The target is a DksA C4-type domain-containing protein from Pseudomonadota.

Target sequence: MNQELDNILYHRYPKIFPDRHGDPAETGMCWGFQCGDGWFDIIDGLCAEITRQIKAGAMPPVVATRVKEKSGYLRFYIRDHFNRDANPQAHRLIELAQQQAERTCQQCGRPVELTDAQRWAAMCPACAGEGQLPRITAIENRPESTS

Starting minibinder sequence: MSPEEREKYFQIFVDVLEAVAKKSPRLTDSLFREIARSYAQMPYGPPAPVLWYKEQVEKGMSADKLLNIIIRDILQ

Backbone model:
Amino acid sequence: MNQELDNILYHRYPKIFPDRHGDPAETGMCWGFQCGDGWFDIIDGLCAEITRQIKAGAMPPVVATRVKEKSGYLRFYIRDHFNRDANPQAHRLIELAQQQAERTCQQCGRPVELTDAQRWAAMCPACAGEGQLPRITAIENRPESTS
Amino acid sequence: MSPEEREKYFQIFVDVLEAVAKKSPRLTDSLFREIARSYAQMPYGPPAPVLWYKEQVEKGMSADKLLNIIIRDILQ
Repeated sequence: MNQELDNILYHRYPKIFPDRHGDPAETGMCWGFQCGDGWFDIIDGLCAEITRQIKAGAMPPVVATRVKEKSGYLRFYIRDHFNRDANPQAHRLIELAQQQAERTCQQCGRPVELTDAQRWAAMCPACAGEGQLPRITAIENRPESTS
Repeated sequence: MSPEEREKYFQIFVDVLEAVAKKSPRLTDSLFREIARSYAQMPYGPPAPVLWYKEQVEKGMSADKLLNIIIRDILQ
């Protein structure tokens, strides 16, 4: 995500993103929002609703441990993420945001319906363009290692 | 990021993985390919993590510790 938009999210929601500038050996949140600008409004909307419900006493506090695109999907991980019973309302809100991101180009923010082949980039055809991700030539040419 | 910059940072990342593989038997050829493929498929892959990994190699961080961090950042 663009540094300006990244900074906006971090400064708006300091209680959700206390780890944004943490030690890279201890947190993955130190790498910021590893997705396109087109998902800014979705992440902002999610964090605003989380904040509202915490202030209303409707759920416990939320700390993000990682926010990224992977395999075409928004990944928003929180502390104790795999213990869903610890904060079921936060997981419900995260799932709604993930569903919105599935229908949104991560680069431009326009609505999309992606084919399975297009899902991987999470971008409309115009934003994906003719450009492919670089080939993994170093992997294909890697010599066999001897221990 | 331009295609040229993406290729530059990908090569730096591959050099990091080669350095880790020399010292960590856990980084098998299969795992190496999986990590590098996952990195190459990140359209917003961050140059900052790659430069930090390179710095840790130069500073002599344990290869197994650095591999755990890379798996966290790239595969999880």

Nothing here is measured in a laboratory: the structures and the effect of each swap are computed predictions.

In terms of predicted binding, G45P+P49Q improves on the starting design. In the binder's third helix, Gln49 rests against the target's Trp31 as proline did, and its amide adds a hydrogen bond to the target's Gln34. Pro45 makes no lasting contact but may stiffen its loop, so either swap could be responsible. This design becomes the incumbent, the one on which further swaps are made.

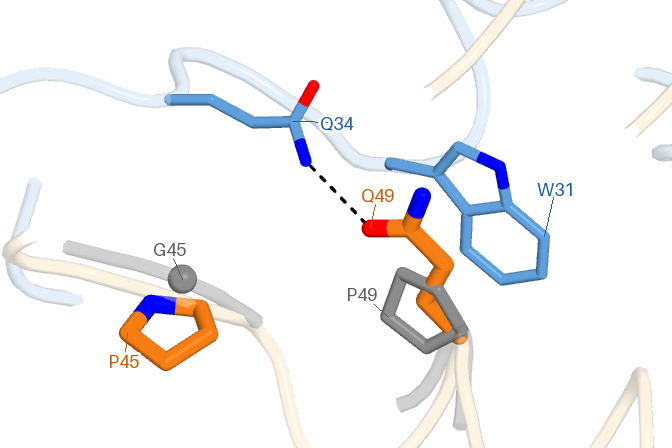
P49Q and G45P near the target's Trp31 and Gln34, with old side chains in gray, new ones in orange and target residues in blue. Only one of the repeated predictions is pictured each time, with dashes for its possible hydrogen bonds; only those that persist from model to model count as bonds in the text.

D29S+Q41H seems to leave predicted affinity intact. In the second helix, Asp29 forms a salt bridge with the target's Arg142 and a hydrogen bond to the Ser145 backbone; serine trades these for a bond to the Glu144 backbone. His41, like the glutamine before it, only grazes the target's Leu133. The salt bridge appears dispensable, and the incumbent stays.

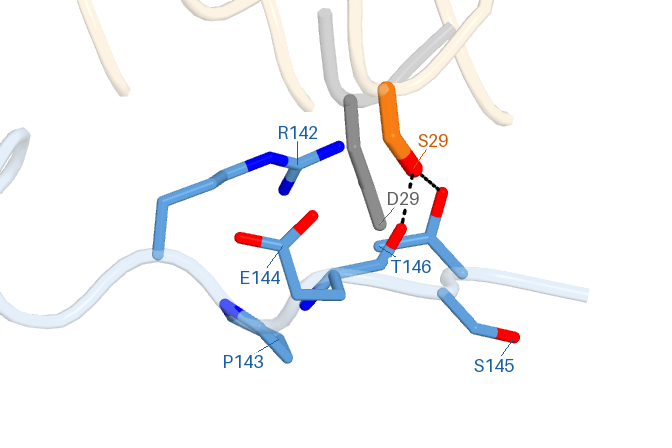
D29S beside the target's Arg142 through Thr146.

Y44R+Q49R is predicted to hurt binding badly and is discarded. The binder's loop residue Tyr44 lies against the target's Cys35, Gly36, Gln106 and Met123 and hydrogen-bonds to Gln107. Arginine replaces all this with a salt bridge to the target's Asp37. Since Arg49 preserves the glutamine's contacts, losing the broad aromatic ring is the likelier cause.

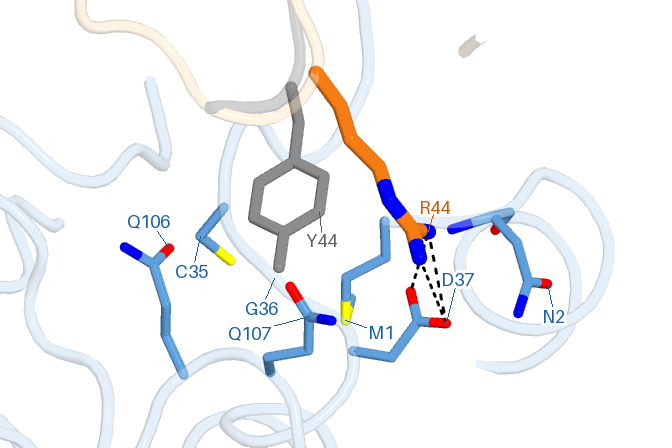
Y44R with the target's Cys35, Gly36, Asp37, Gln106 and Gln107.

In the E18Q+D29K variant, the modelled bond with the target is about as strong as in the incumbent, which remains. Glu18, in the first helix, and Asp29 both give up salt bridges to the target's Arg142, while Lys29 still touches Ser145. Even a charge reversal is tolerated, perhaps because exposed ion pairs gain little over contact with water.

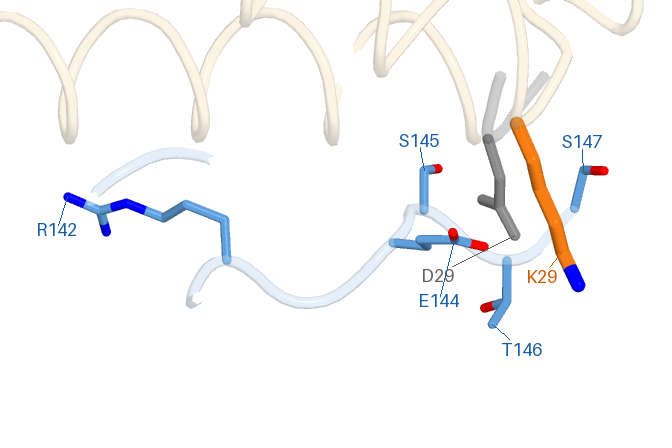
D29K near the target's Arg142, Glu144 and Ser145.

For predicted binding, Y53S+R72K is neither a gain nor a loss. Tyr53, in the third helix, had only brushed the target's Trp31. In the fourth helix, Lys72 lacks arginine's hydrogen bonds to the backbone of the target's Pro24 and Thr27, but the binder's Asp73 gains a salt bridge to the target's Arg66, which may compensate. Neither swap is kept.

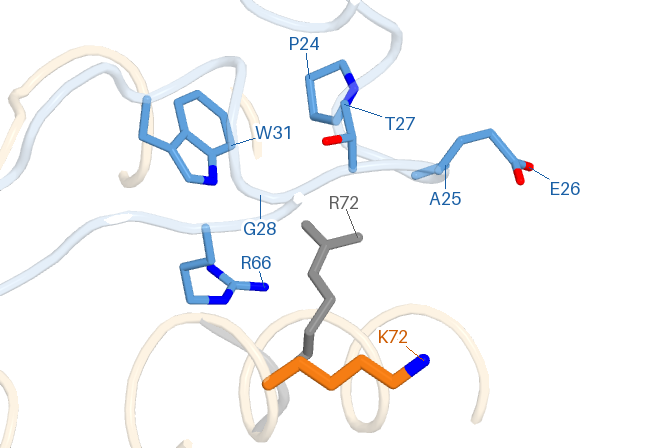
R72K with the target's Pro24 through Gly28, Trp31 and Arg66.

D29N+D73S seems to diminish affinity in the prediction and is dropped. Asn29 still reaches the target's Arg142, now through a hydrogen bond. Ser73 retains a backbone bond to the target's Lys68 but loses aspartate's bond to Trp31, and neighboring Arg72 of the binder changes backbone partners. Because position 29 has accepted serine and lysine, suspicion falls on D73S.

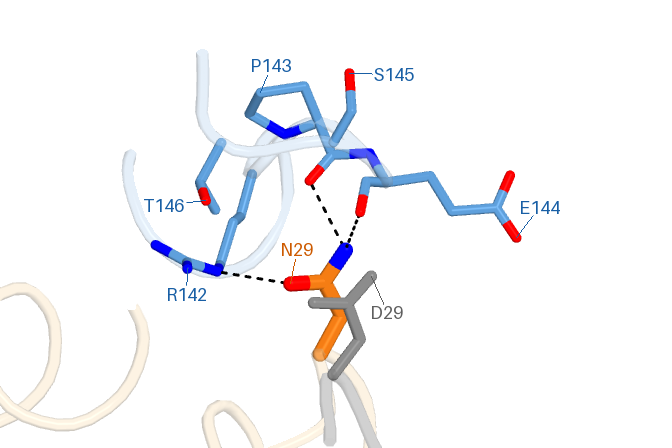
D29N beside the target's Arg142, Pro143 and Glu144.

S38N+P43K helps binding, according to the prediction. Of the target's residues, the loop's Pro43 touched only Met123. Lysine also lays its long chain along Glu69, Trp120 and Ala121, forming a salt bridge with Glu69 and a hydrogen bond to the Trp120 backbone. In the second helix, Asn38 bonds to the target's Lys70, which serine scarcely reached. Both swaps add plausible attractions, and both enter the incumbent.

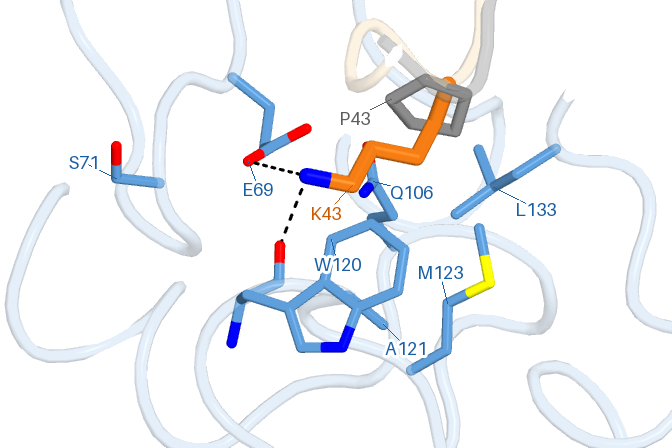
P43K among the target's Glu69, Trp120, Ala121 and Met123.

In the R37W+Y44L variant, the computed bond with the target is weaker than in the incumbent. Trp37, in the second helix, settles against the target's Ile136, but the binder's Arg33 and Ala36 lose contact with Ile139. Leu44 keeps only the target's Cys35 from tyrosine's former partners, suggesting that hydrophobicity cannot replace the ring's breadth and hydroxyl. The pair is set aside.

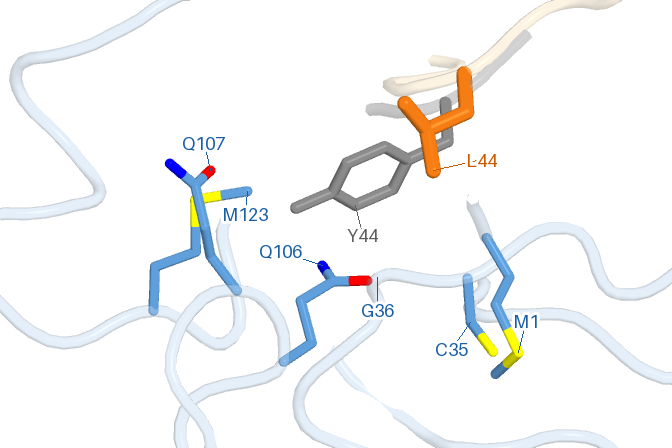
Y44L with the target's Cys35, Gly36, Gln106, Gln107 and Met123.

In terms of expected binding, A40I+Q49M is level with the incumbent and is not adopted. Ile40, in the second helix, meets the target's Ile136 more fully than alanine did, while the binder's Arg6 leaves the target's Pro134. Met49 covers the target's Trp31 as glutamine did. The hydrogen bond from position 49 had already lapsed in the incumbent, so methionine has little to lose.

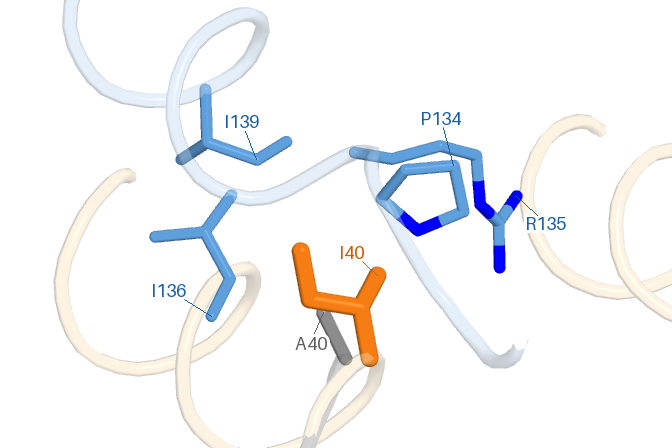
A40I near the target's Pro134, Arg135, Ile136 and Ile139.

K65Y+I74A seems to leave modelled affinity unchanged. Both swaps lie in the fourth helix. Tyr65 leans on the target's Ala25, which lysine hardly met, while Ala74 loses the backbone hydrogen bond that Ile74 made to the target's Lys70. The effects may be small or may cancel, and the incumbent holds.

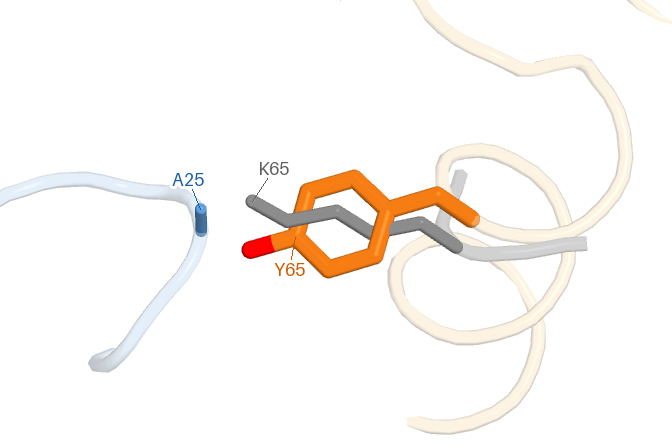
K65Y beside the target's Ala25.

R37E+P46N+M61K+I74W is predicted to help binding and becomes the incumbent. Glu37 contacts the target's Ile136 more closely than arginine did. In the loop, Pro46 rested on the target's Gln34; Asn46 instead lies against Trp31 and hydrogen-bonds to its backbone, while the binder's Met42 and Gln49 engage Gln34. Lys61, in another loop, stays clear of the target, and Trp74 only skims the target's Lys68 and Lys70. Asn46 offers an appealing explanation, but no swap is tested alone.

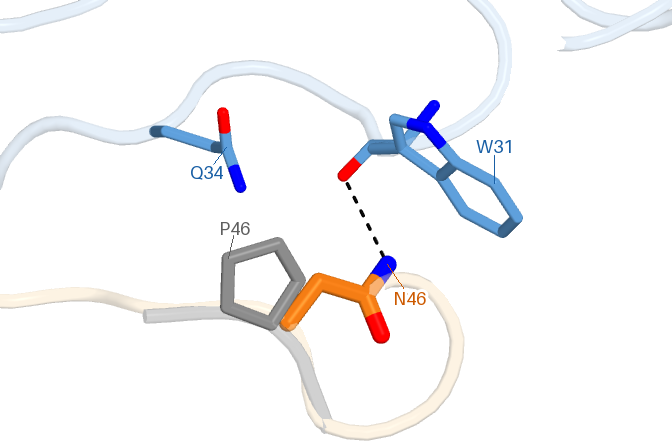
P46N with the target's Trp31 and Gln34.

In the A36V+K43P variant, the predicted bond with the target is weaker, so the incumbent stays. Val36, in the second helix, preserves alanine's contact with the target's Ile139. Restoring Pro43 removes the salt bridge to the target's Glu69 and the bond to Trp120, leaving only Met123 in contact. This supports a role for lysine in the earlier gain, although valine may share the blame here.

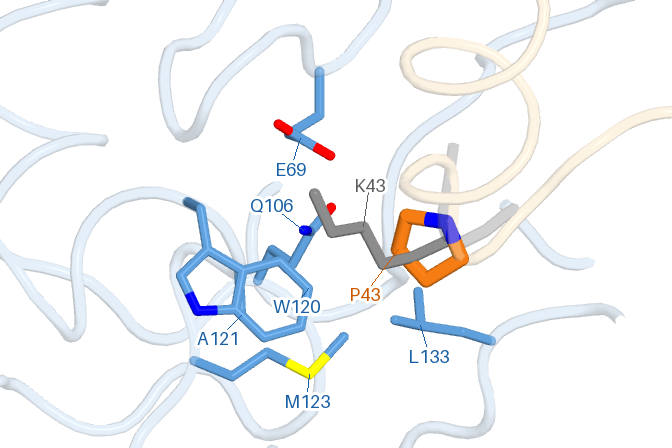
K43P among the target's Glu69, Trp120, Ala121, Met123 and Leu133.

In terms of computed binding, F32Y+E37K is neither a step forward nor a step back. In the second helix, Tyr32 keeps phenylalanine's packing against the target's Arg142 and adds a hydrogen bond. Lys37 leaves the target's Ile136 and only grazes Ile139. Unless these effects offset each other, neither the hydroxyl nor the charge matters much. The swaps are not retained.

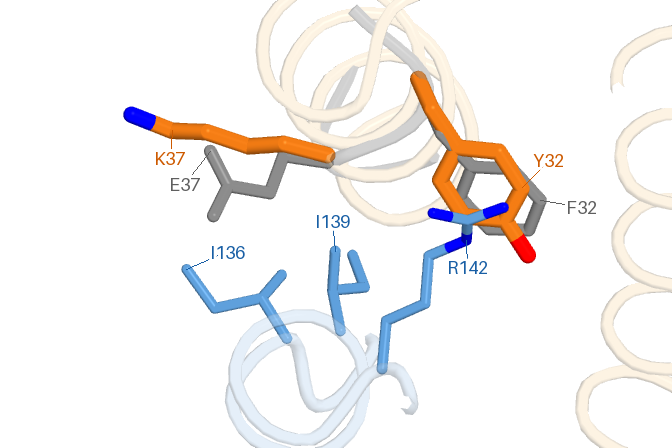
F32Y and E37K near the target's Ile136, Ile139 and Arg142.

F10L+M42W seems to diminish predicted affinity sharply and is discarded. Phe10, in the first helix, covers a hydrophobic patch formed by the target's Ile136, Ala138 and Ile139, where the smaller leucine makes no lasting contact. Trp42 extends methionine's reach from the target's Gln34 to Lys68 and Glu69, but its bulk may strain the loop. Lost packing, crowding or both could explain the fall.

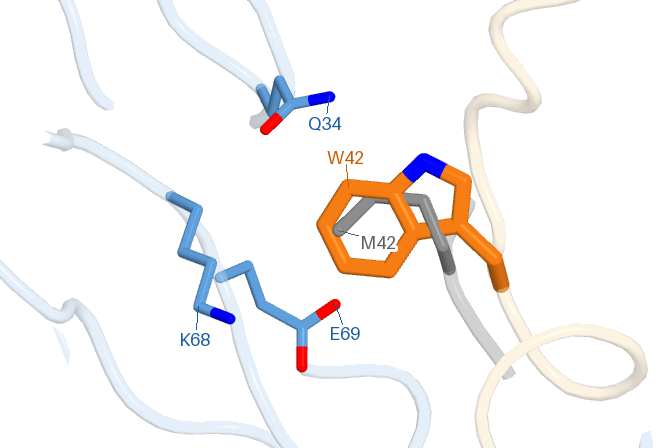
M42W with the target's Gln34, Lys68 and Glu69.

R33Q+A48V+Q49M+R72L is expected to hurt binding, and the incumbent remains. Leu72 loses arginine's hydrogen bonds to the backbone of the target's Pro24, Ala25 and Arg66. In the third helix, Val48 has less contact with the target's Trp31 than alanine had, and Met49 cannot keep the bond to Gln34. Position 33, in the second helix, is marginal with either residue. Since Lys72 and Met49 were tolerated earlier, a nonpolar residue at 72 or a branched one at 48 is the more plausible problem.

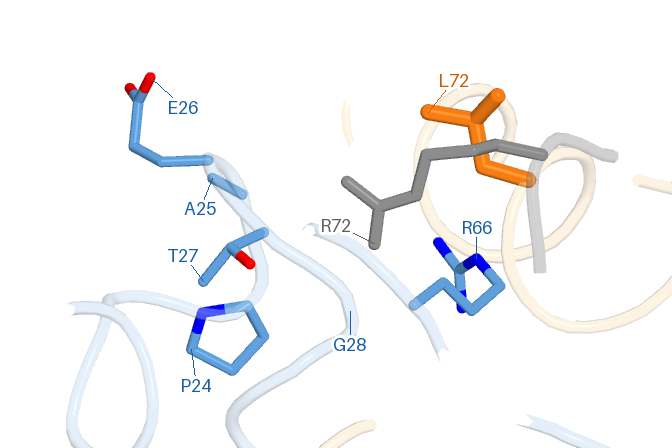
R72L beside the target's Pro24 through Gly28 and Arg66.

In the A36G+E37K+Y44W+L75V variant, the modelled bond with the target is far weaker than in the incumbent. Trp44 covers much the same surface as tyrosine but lacks its hydrogen bond to the target's Gln107. Gly36 nearly loses the target's Ile139 and may loosen the helix. Lys37 again leaves the target's Ile136, while Val75, in the fourth helix, gains a backbone bond to the target's Lys70. Trp44 and Gly36 are the leading suspects, and none of the swaps is kept.

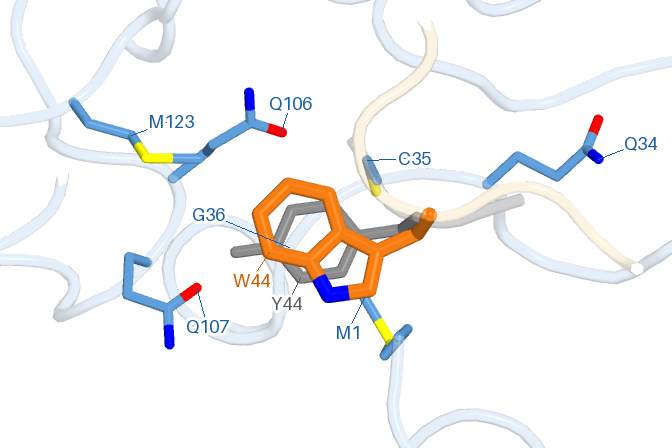
Y44W with the target's Cys35, Gly36, Gln106, Gln107 and Met123.

In terms of predicted binding, R6M+F32Q+Q49G+W52L is a large step backward. In the third helix, Trp52 spans the target's Pro24, Ala25 and Trp31, whereas leucine reaches only Pro24 and Cys30. Gly49 gives up the bond to the target's Gln34 and most of its contact with Trp31, and Gln32 lets go of Arg142. Met6, in the first helix, picks up the target's Pro134, but the whole binder shifts, probably because several supports vanish together. The incumbent stands.

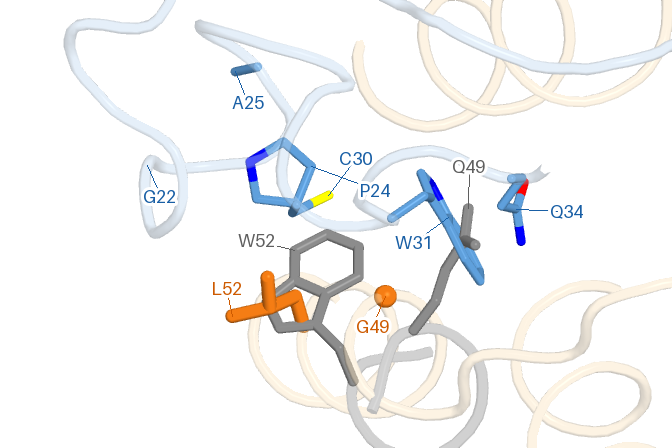
W52L and Q49G near the target's Pro24, Ala25, Cys30, Trp31 and Gln34.

The best design carries R37E+S38N+P43K+G45P+P46N+P49Q+M61K+I74W. It is predicted to bind far better than the starting design, and its interface is modelled with confidence.

Final sequence: MSPEEREKYFQIFVDVLEAVAKKSPRLTDSLFREIAENYAQMKYPNPAQVLWYKEQVEKGKSADKLLNIIIRDWLQ

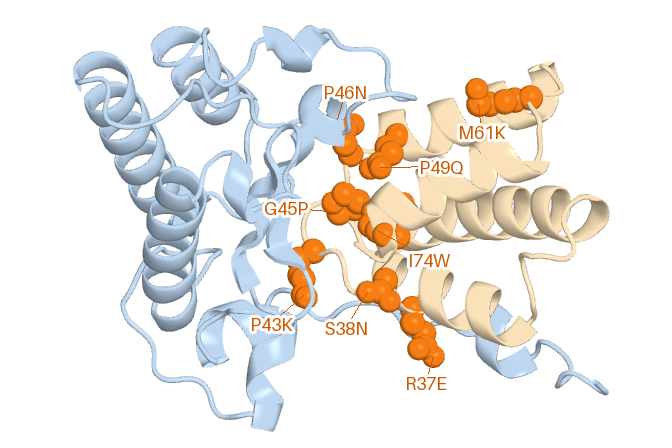
The final complex, with the target in pale blue, the binder in pale orange and side chains that differ from the start as orange spheres.

The predictions favor a binder anchored by its central loop, though every position is judged from combined swaps. Position 44 suits tyrosine, with its ring against the target's Cys35, Gly36, Gln106 and Met123 and a hydrogen bond to Gln107; designs with arginine, leucine or tryptophan there all fare worse. Position 43 suits lysine, long enough to lie along the target's Trp120 and pair with Glu69.

On either side, the predictions favor keeping nonpolar surfaces covered. The binder's Asn46, Ala48, Gln49 and Trp52 surround the target's Trp31, with the amides supplying hydrogen bonds. Its Phe10 and Ala36 meet the target's Ile139, and an aromatic ring at 32 rests on Arg142. Near the target's Arg66 and Lys68, the safer choices are arginine or lysine at binder position 72 and aspartate at 73.

Charge at binder positions 18, 29 and 37 appears to matter little. The changes to avoid are those found in the designs with the largest predicted losses: replacing Tyr44, shrinking Phe10 or Trp52, removing the ring at 32, enlarging Met42, and putting glycine at the helical contacts 36 and 49.